Designing a minibinder for dynein light chain

The starting design is a 93-residue minibinder modelled against dynein light chain.

Target sequence: MADDNKSPPPTAREKLDAQIKSADMTDDMQQEAIEVAQEAMGKFSIEKDIAQHIKRTFDDRKGPTWHCIVGRNFGSYVTHETKHFIYFYLGHCAILLFKTQ

Starting binder: SEEEEESVKFRIIIGENGDGVPAALTVYVDDDELSEEEIEEILEEAEEALEEMVRKAIEKGLPPPGFIAQNEANPLFKRLRELPPEVYERVRQ

In silico complex, binder last:
Amino acid sequence: MADDNKSPPPTAREKLDAQIKSADMTDDMQQEAIEVAQEAMGKFSIEKDIAQHIKRTFDDRKGPTWHCIVGRNFGSYVTHETKHFIYFYLGHCAILLFKTQ
Amino acid sequence: SEEEEESVKFRIIIGENGDGVPAALTVYVDDDELSEEEIEEILEEAEEALEEMVRKAIEKGLPPPGFIAQNEANPLFKRLRELPPEVYERVRQ
């Protein structure tokens, strides 16, 4: 599979450029979060379903417990494990992904 | 997205860890205007959940929760940001 081709196909939503707003996370994991989020937004249209897909993927790959919030206008109180937090935009959607015990 | 949640001005979602204790508290808001009564209602519910989060953090020796919001000019989010110091001080007693 030629997925190491870092030029993702011009996404069907070119306005889904990732913009990292805040992160405490390794570079590799940040990229993985963005890719999983892009995949989720391509598969689902409802923000709750998008968030669930991202959370489940990270729970499966990295172990529980991950939390994911997707929305256009929200505020959150969060606690997270060191090195397990990212907050980024894909287009107009904000995505908050973090891990707790 | 739920049938009624799309028609309301706000939703509060509590994420729990495996112990059933809040690990995240998210307030979603439409950009519609919130009345002062609605803001106070949200603040009361948020404060109750935040107290539990803070209590748990102290028990585990963890820092208090941080607050993330997209729109810092939103009056509700400004007030939500102010709650943790008050709650933390109160719970620490």
């Amino acid at each position: 599979m030629a997925d190491d081709n870092k030029s993702p196909p011009p996404t069907a939503r070119e306005k889904l450029d990732a913009q990292i707003k805040s992160a405490d996370m390794t570079d590799d994991m940040q990229q993985e979060a963005i890719e999983v989020a892009q995949e989720a937004m391509g598969k689902f249209s409802i923000e709750k379903d998008i968030a669930q897909h991202i959370k489940r993927t990270f729970d499966d790959r990295k172990g529980p417990t991950w939390h994911c919030i997707v929305g256009r206008n929200f505020g959150s109180y969060v606690t997270h494990e060191t090195k397990h937090f990212i907050y980024f935009y894909l287009g107009h959607c904000a995505i908050l992904l973090f891990k707790t015990q | 997205s739920e049938e009624e949640e799309e028609s309301v001005k706000f939703r509060i979602i509590i994420g729990e860890n495996g112990d059933g204790v809040p690990a995240a508290l998210t307030v979603y808001v439409d950009d519609d205007e919130l009345s002062e009564e609605e803001i106070e209602e949200i603040l009361e519910e948020a404060e109750e959940a935040l107290e539990e989060m803070v209590r748990k953090a102290i028990e585990k020796g963890l820092p208090p929760p941080g607050f993330i919001a997209q729109n810092e000019a939103n009056p509700l989010f400004k007030r939500l940001r102010e709650l943790p110091p008050e709650v933390y001080e109160r719970v620490r007693q």

Binder strands 2 and 3 flank the target strand around residues 74 to 79, each pairing with it through backbone hydrogen bonds. Side chains from binder helices 1 and 2 lie over the same stretch.

All structures and effects on binding here come from computation, not measurement. Mutations are always in the binder, and each mutant is compared with the reference, the best design so far.

Q: Binder E2, in a loop, has no lasting target contact. What does E2D do?

A: Predicted binding is about the same. D2 also stays clear of the target, so shortening this acidic side chain probably matters little.

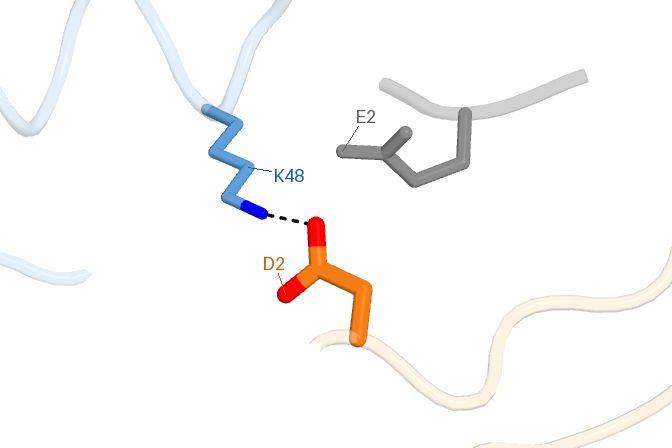
E2D near target K48, with the old binder overlaid on the new pose; close-ups show old side chains in gray, new ones in orange and target residues in blue. In every panel, a dashed line is a polar contact in that particular model; the text follows the consensus of the predictions, so the two can differ.

Q: Binder F77, in helix 2, rests against target N73, F74 and G75. How does F77Y fare?

A: It is a comparable predicted binder, and the reference stays. The tyrosine still covers target F74 and G75 and hydrogen-bonds to target N73 and the F74 backbone. Binder Q70 loses its backbone bond to target F74, which may offset the gain.

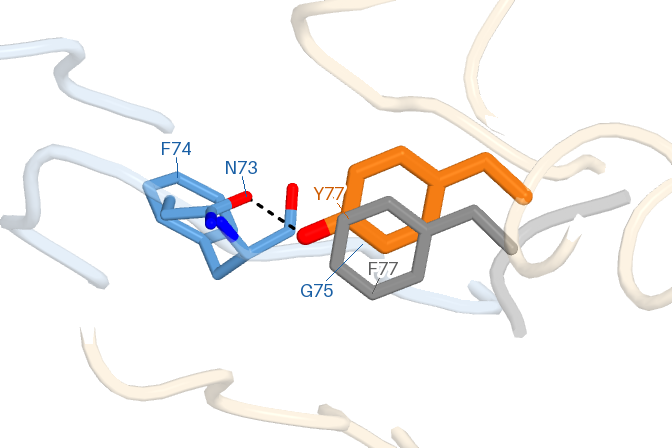
F77Y with target N73, F74 and G75.

Q: Binder K60, in helix 1, makes no regular target contact, while L80, in helix 2, lies against target Y77 and bonds to it through its backbone. What follows from K60E with L80R?

A: The mutant is predicted to bind far worse, with no reliable pose. A long, charged arginine may suit the site beside the tyrosine poorly, though this pair cannot separate the two mutations.

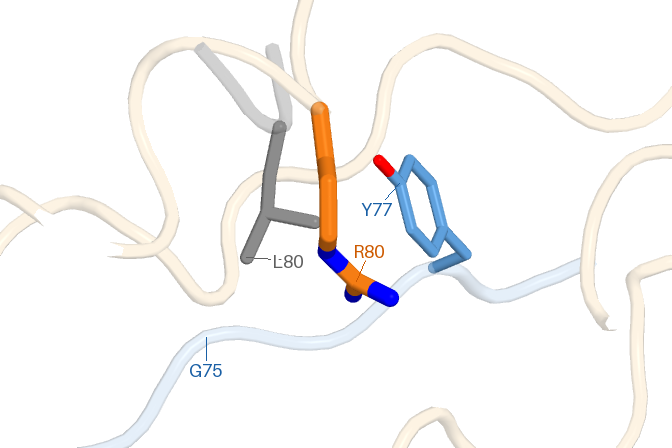
L80R overlaid on the reference pose, with target G75 and Y77.

Q: Binder T26, in strand 2, touches target I69 and F74 and hydrogen-bonds to S76. Binder V29, just beyond it, pairs with target N73. Binder Q70, in strand 3, bonds to the target backbone at R72 to F74 and touches Y89 and A94. What about T26I, V29T and Q70I together?

A: A much weaker binder is expected, and its placement is uncertain. Isoleucine cannot make the side-chain hydrogen bonds of T26 or Q70, a plausible cost, but no single mutation can be blamed.

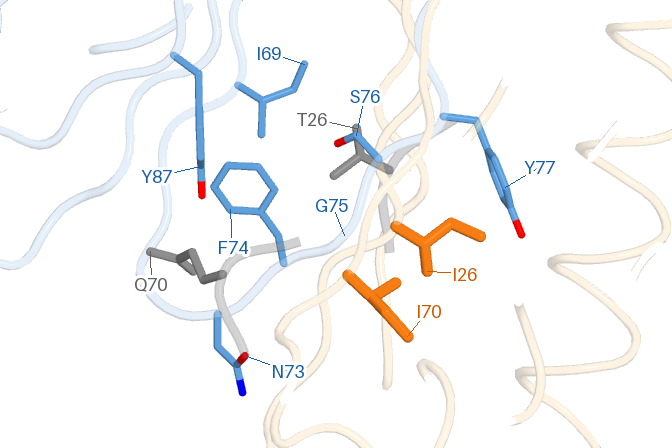
Q70I and T26I overlaid on the reference pose, with target I69, N73 to Y77 and Y87.

Q: Binder Y28, in strand 2, meets target I69 and F74, and L50, in helix 1, meets target Y77. What happens with Y28F and L50K?

A: Predicted binding hardly moves, and neither is kept. Both new residues retain those partners, while target Y77 gains a bond to the binder R81 backbone and loses contact with binder P84. The hydroxyl at 28 seems dispensable, and lysine's hydrocarbon stem may stand in for leucine.

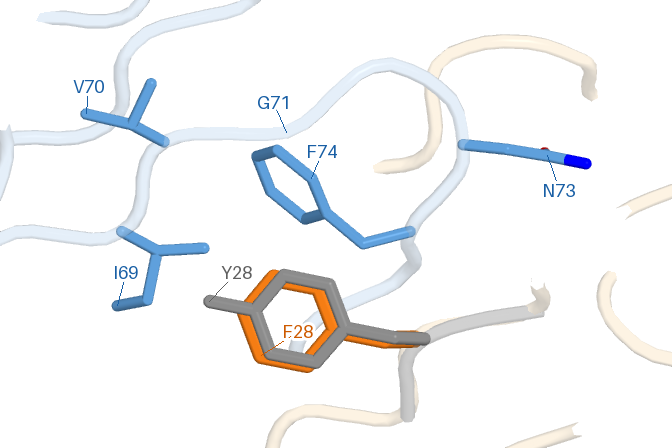
Y28F with target I69, V70, G71, N73 and F74.

Q: Binder I68, in strand 3, pairs with target S76 and nestles against F85 and Y87. What is the effect of I68K?

A: This is a far poorer predicted binder, lacking a dependable pose. The likely reason is that lysine brings a charge into an aromatic patch suited to a nonpolar side chain.

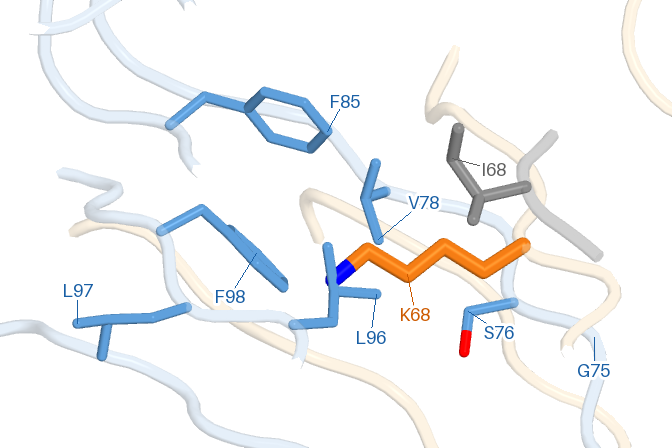
I68K overlaid on the reference pose, with target G75, S76, V78, F85 and L96 to F98.

Q: In strand 2, binder A23 bonds to target T79 through its backbone and touches T100, while T26 contacts target I69, F74 and S76. How do A23L and T26F turn out?

A: The pair is predicted to bind much worse, and no clear pose emerges. Either larger side chain could crowd the strand pairing, and phenylalanine has no hydroxyl for target S76.

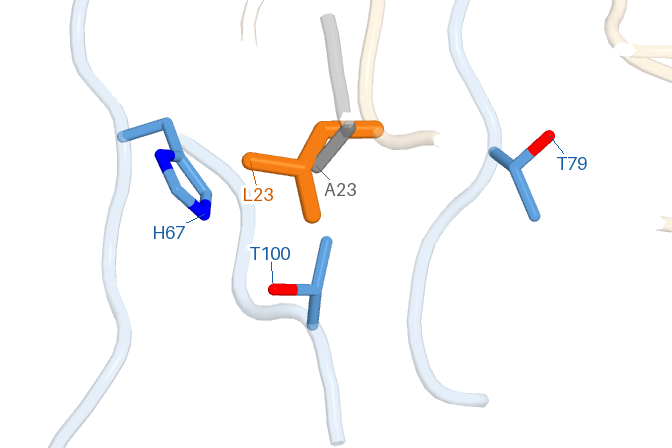
A23L with target H67, T79 and T100.

Q: Binder K60 has no lasting target contact, and A69, in strand 3, only grazes target F74, G75 and Y87. What comes of K60E with A69S?

A: The mutant is predicted to bind better and becomes the reference. E60 remains out of contact, S69 grazes the same residues, and binder Q70 loses its backbone bond to target F74, so the contacts do not explain the gain. Tolerance of K60E here points to L80R as the earlier problem.

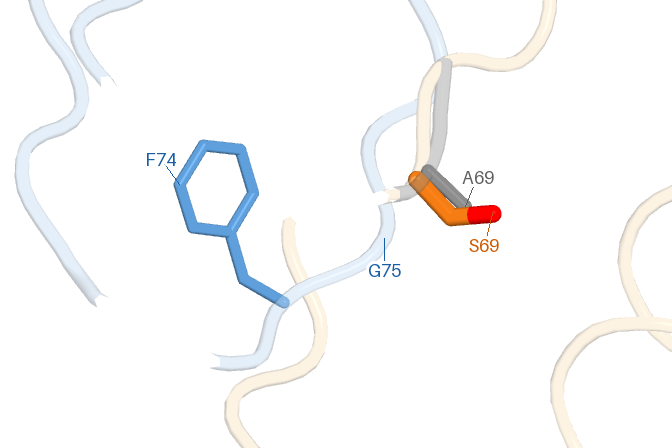
A69S with target F74 and G75.

Q: Binder I14, in strand 1, has no regular target contact; G66, in strand 3, pairs with target V78; and P84, in helix 2, touches target Y77. What do I14E, G66H and P84F do?

A: They give a better predicted binder, and all three carry forward. H66 keeps the backbone pairing and both touches and hydrogen-bonds to target H80. E14 stays out of contact. F84 lies against target Y77, which binder L25 and L80 no longer pack against. The histidine's added reach may help, but its share is not isolated.

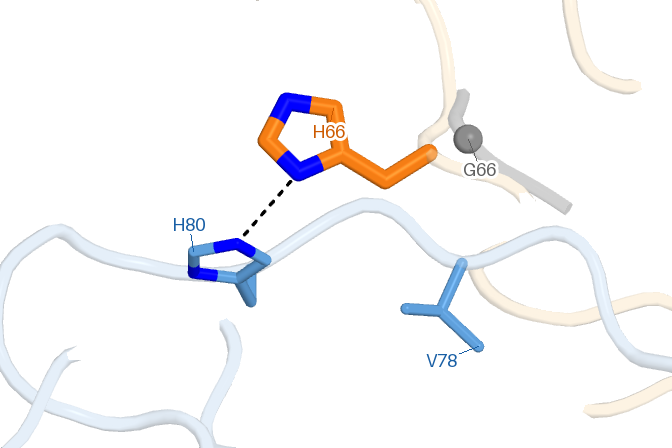
G66H with target V78 and H80.

Q: Binder A23 now pairs backbone to backbone with target T79. What does A23V do?

A: It is expected to be a far weaker binder. V23 keeps the pairing and even adds a hydrogen bond to target T79, so the contacts offer no explanation. Taken with the A23L mutant, this suggests little room beyond a methyl group.

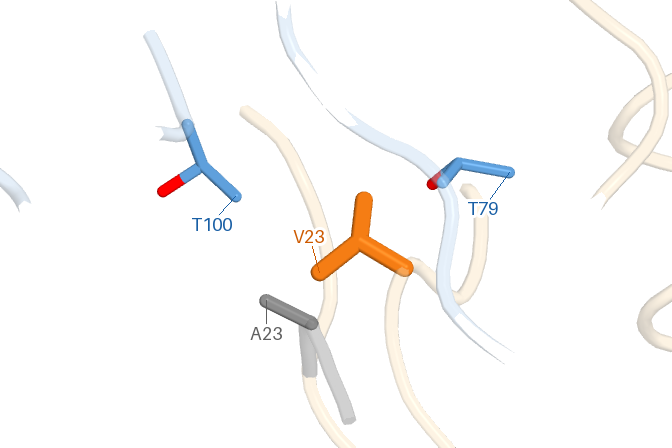
A23V with target T79 and T100.

Q: Binder V27, in strand 2, pairs with target G75. How does V27E fare?

A: It is predicted to bind far worse, without a trustworthy pose. Glutamate probably ends up covered beside the target glycine, with nothing to balance its charge.

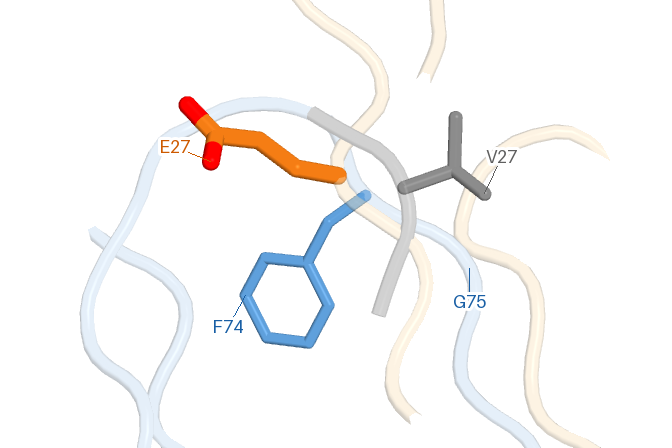
V27E with target F74 and G75.

Q: Binder T26 touches target F74 and bonds to S76, while binder H66 engages target V78 and H80. What happens with T26H and H66W?

A: The result is a much poorer predicted binder whose position is unresolved. Both mutations add bulk along the paired strands, and either might disrupt them. Every mutant replacing T26 has dropped sharply in the predictions, though always with other mutations present.

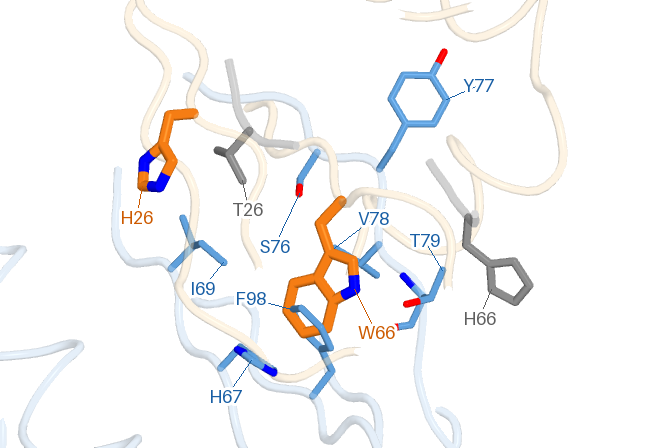
T26H and H66W overlaid on the reference pose, with target H67, I69, S76 to T79 and F98.

Q: Binder E16, in a loop, brushes target H67, and V27 pairs with target G75. What about E16G with V27F?

A: A stronger binder is expected, and this becomes the reference. F27 keeps the pairing and reaches target Y77, and the G16 backbone bonds to target T100. Binder I13 gains target H67 and I69, and L25 regains target Y77, while binder Y28, V29 and Q70 give up some contact. An uncharged ring may suit the space over glycine better than glutamate does, though E16G could also contribute.

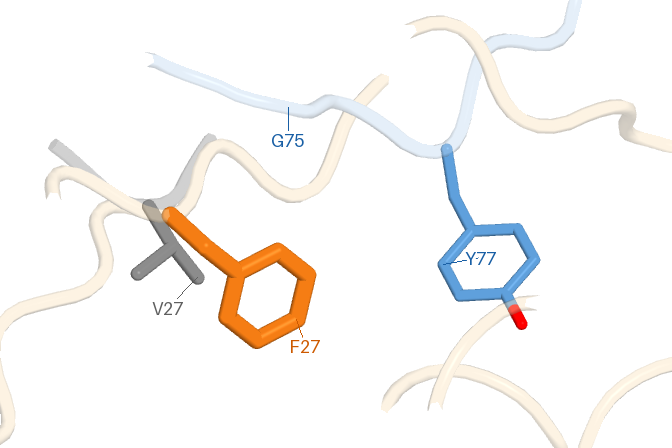
V27F with target G75 and Y77.

Q: Binder L50 lies against target Y77. What is the effect of L50A?

A: This mutant is predicted to bind better and takes over as the reference. A50 still touches target Y77, and binder P65 gains contact with it, although the backbone bonds from binder G16 and L80 disappear. With F27 and F84 now nearby, a smaller side chain may relieve crowding.

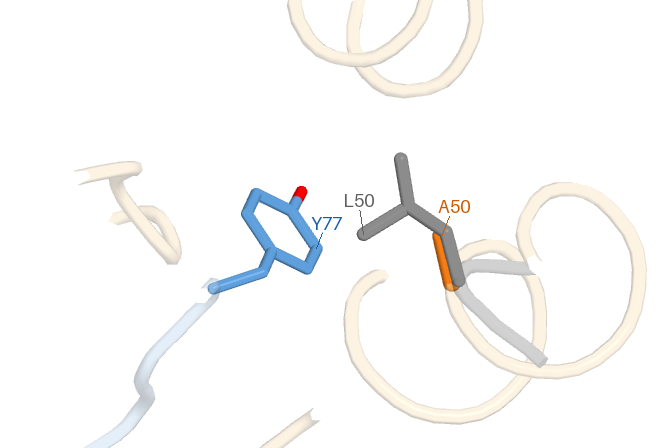
L50A with target Y77.

Q: Binder F67, in strand 3, spans target G75, S76 and Y77. What does F67K do?

A: It is a far poorer predicted binder. K67 touches only target Y77, and binder L25 and M53 lose their contact with that ring, despite new packing by binder F27 and I68. A flexible, charged chain probably cannot replace the flat nonpolar cover.

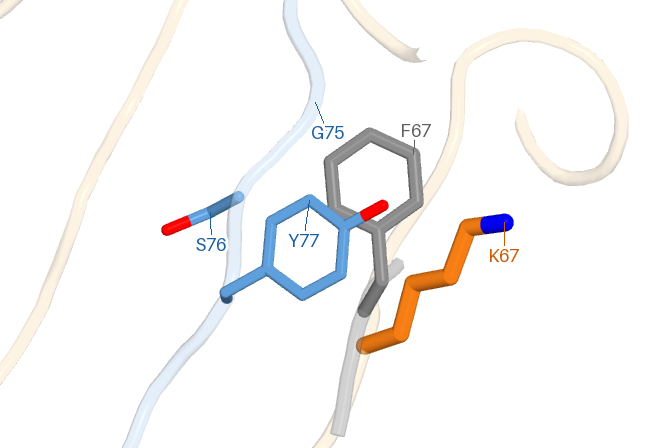
F67K with target G75, S76 and Y77.

Q: Binder I68 touches target S76 and Y87. Binder Q70 bonds to the target backbone from G71 to F74 and touches R72, Y89 and A94. Binder F84 meets target Y77. How do I68D, Q70S and F84P fare?

A: Together they are predicted to bind much worse. D68 still meets target Y87 and P84 still meets target Y77. S70 keeps most of the hydrogen bonding and adds bonds to target Y87 and Y89, but loses glutamine's packing. That loss, or another charge at 68, may be responsible, though the effects cannot be separated.

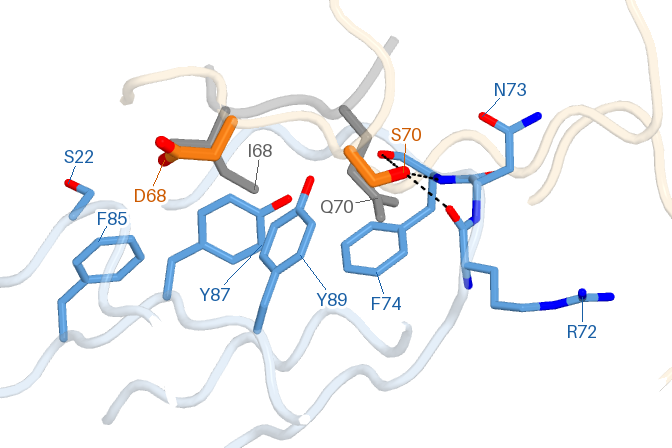
Q70S and I68D with target S22, R72, N73, F74, F85, Y87 and Y89.

Q: Binder V54, in helix 1, only skims target Y77. What follows from V54L?

A: A weaker binder is expected. L54 has no lasting target contact, and so small a change hardly explains the result. Leucine may disturb the binder's own packing.

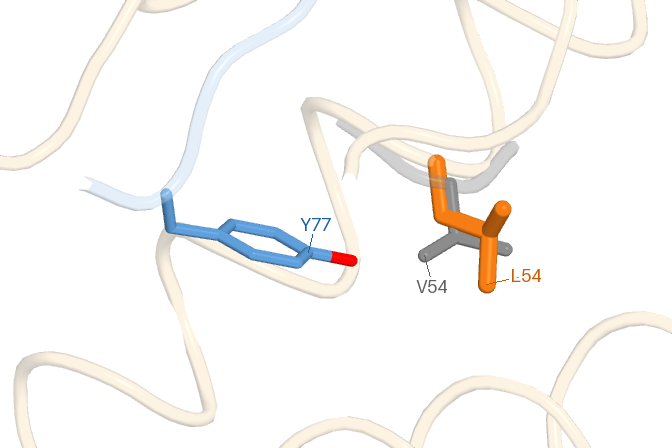
V54L with target Y77.

Q: Binder F67 covers target G75 to Y77. How does F67W turn out?

A: It is predicted to bind far worse, with no settled pose. Tryptophan is aromatic but larger, so alongside F67K this suggests that both size and nonpolar character matter here.

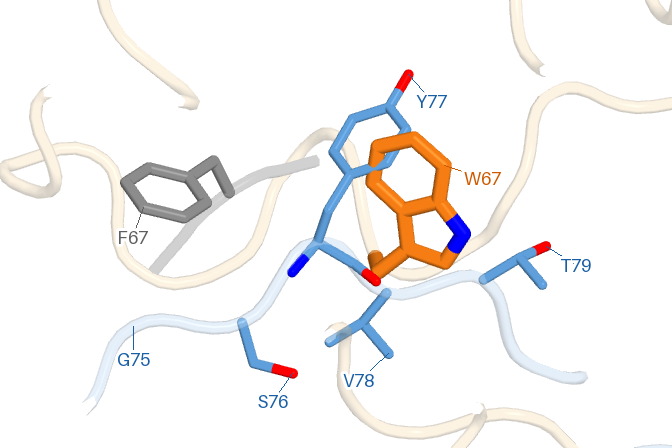
F67W overlaid on the reference pose, with target G75 to T79.

The best design overall is the reference reached with L50A, carrying I14E, E16G, V27F, L50A, K60E, G66H, A69S and P84F. It is predicted to bind far better than the start, with a confidently modelled interface. In this model, binder H66 lies against target F85 rather than H80, and F27 no longer shows packing with target Y77.

Final binder: SEEEEESVKFRIIEGGNGDGVPAALTFYVDDDELSEEEIEEILEEAEEAAEEMVRKAIEEGLPPPHFISQNEANPLFKRLRELFPEVYERVRQ

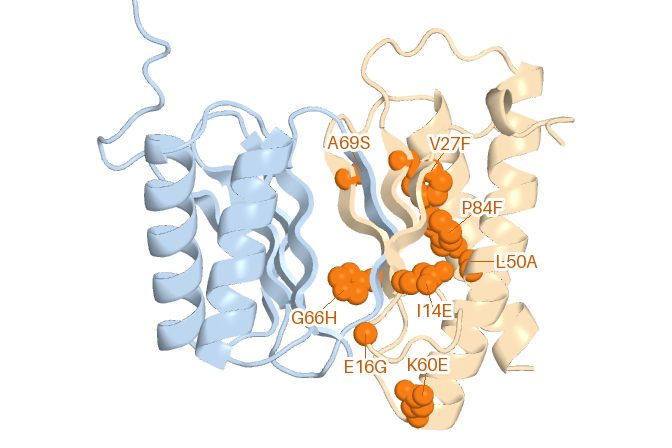
The whole final complex, with the target pale blue, the binder pale orange and side chains that differ from the start as orange spheres.

The predictions favor a binder that pairs with both edges of target N73 to T79, using binder residues 23 to 29 and 66 to 70, and covers target G75 and Y77 with closely fitted nonpolar side chains. Single mutations support alanine at binder 23, alanine over leucine at 50, valine at 54, phenylalanine at 67 and nonpolar isoleucine at 68, beside target Y87. Less certainly, because they changed only in combination, the predictions favor phenylalanine at binder 27 and 84, histidine at 66, threonine at 26 to bond with target S76, and glutamine at 70 to reach the target backbone around R72.

They disfavor charge at binder 27, 67, 68 and probably 80, and extra bulk at 23, 54, 67 and perhaps 26. Added hydrogen bonds alone do not ensure better predicted binding.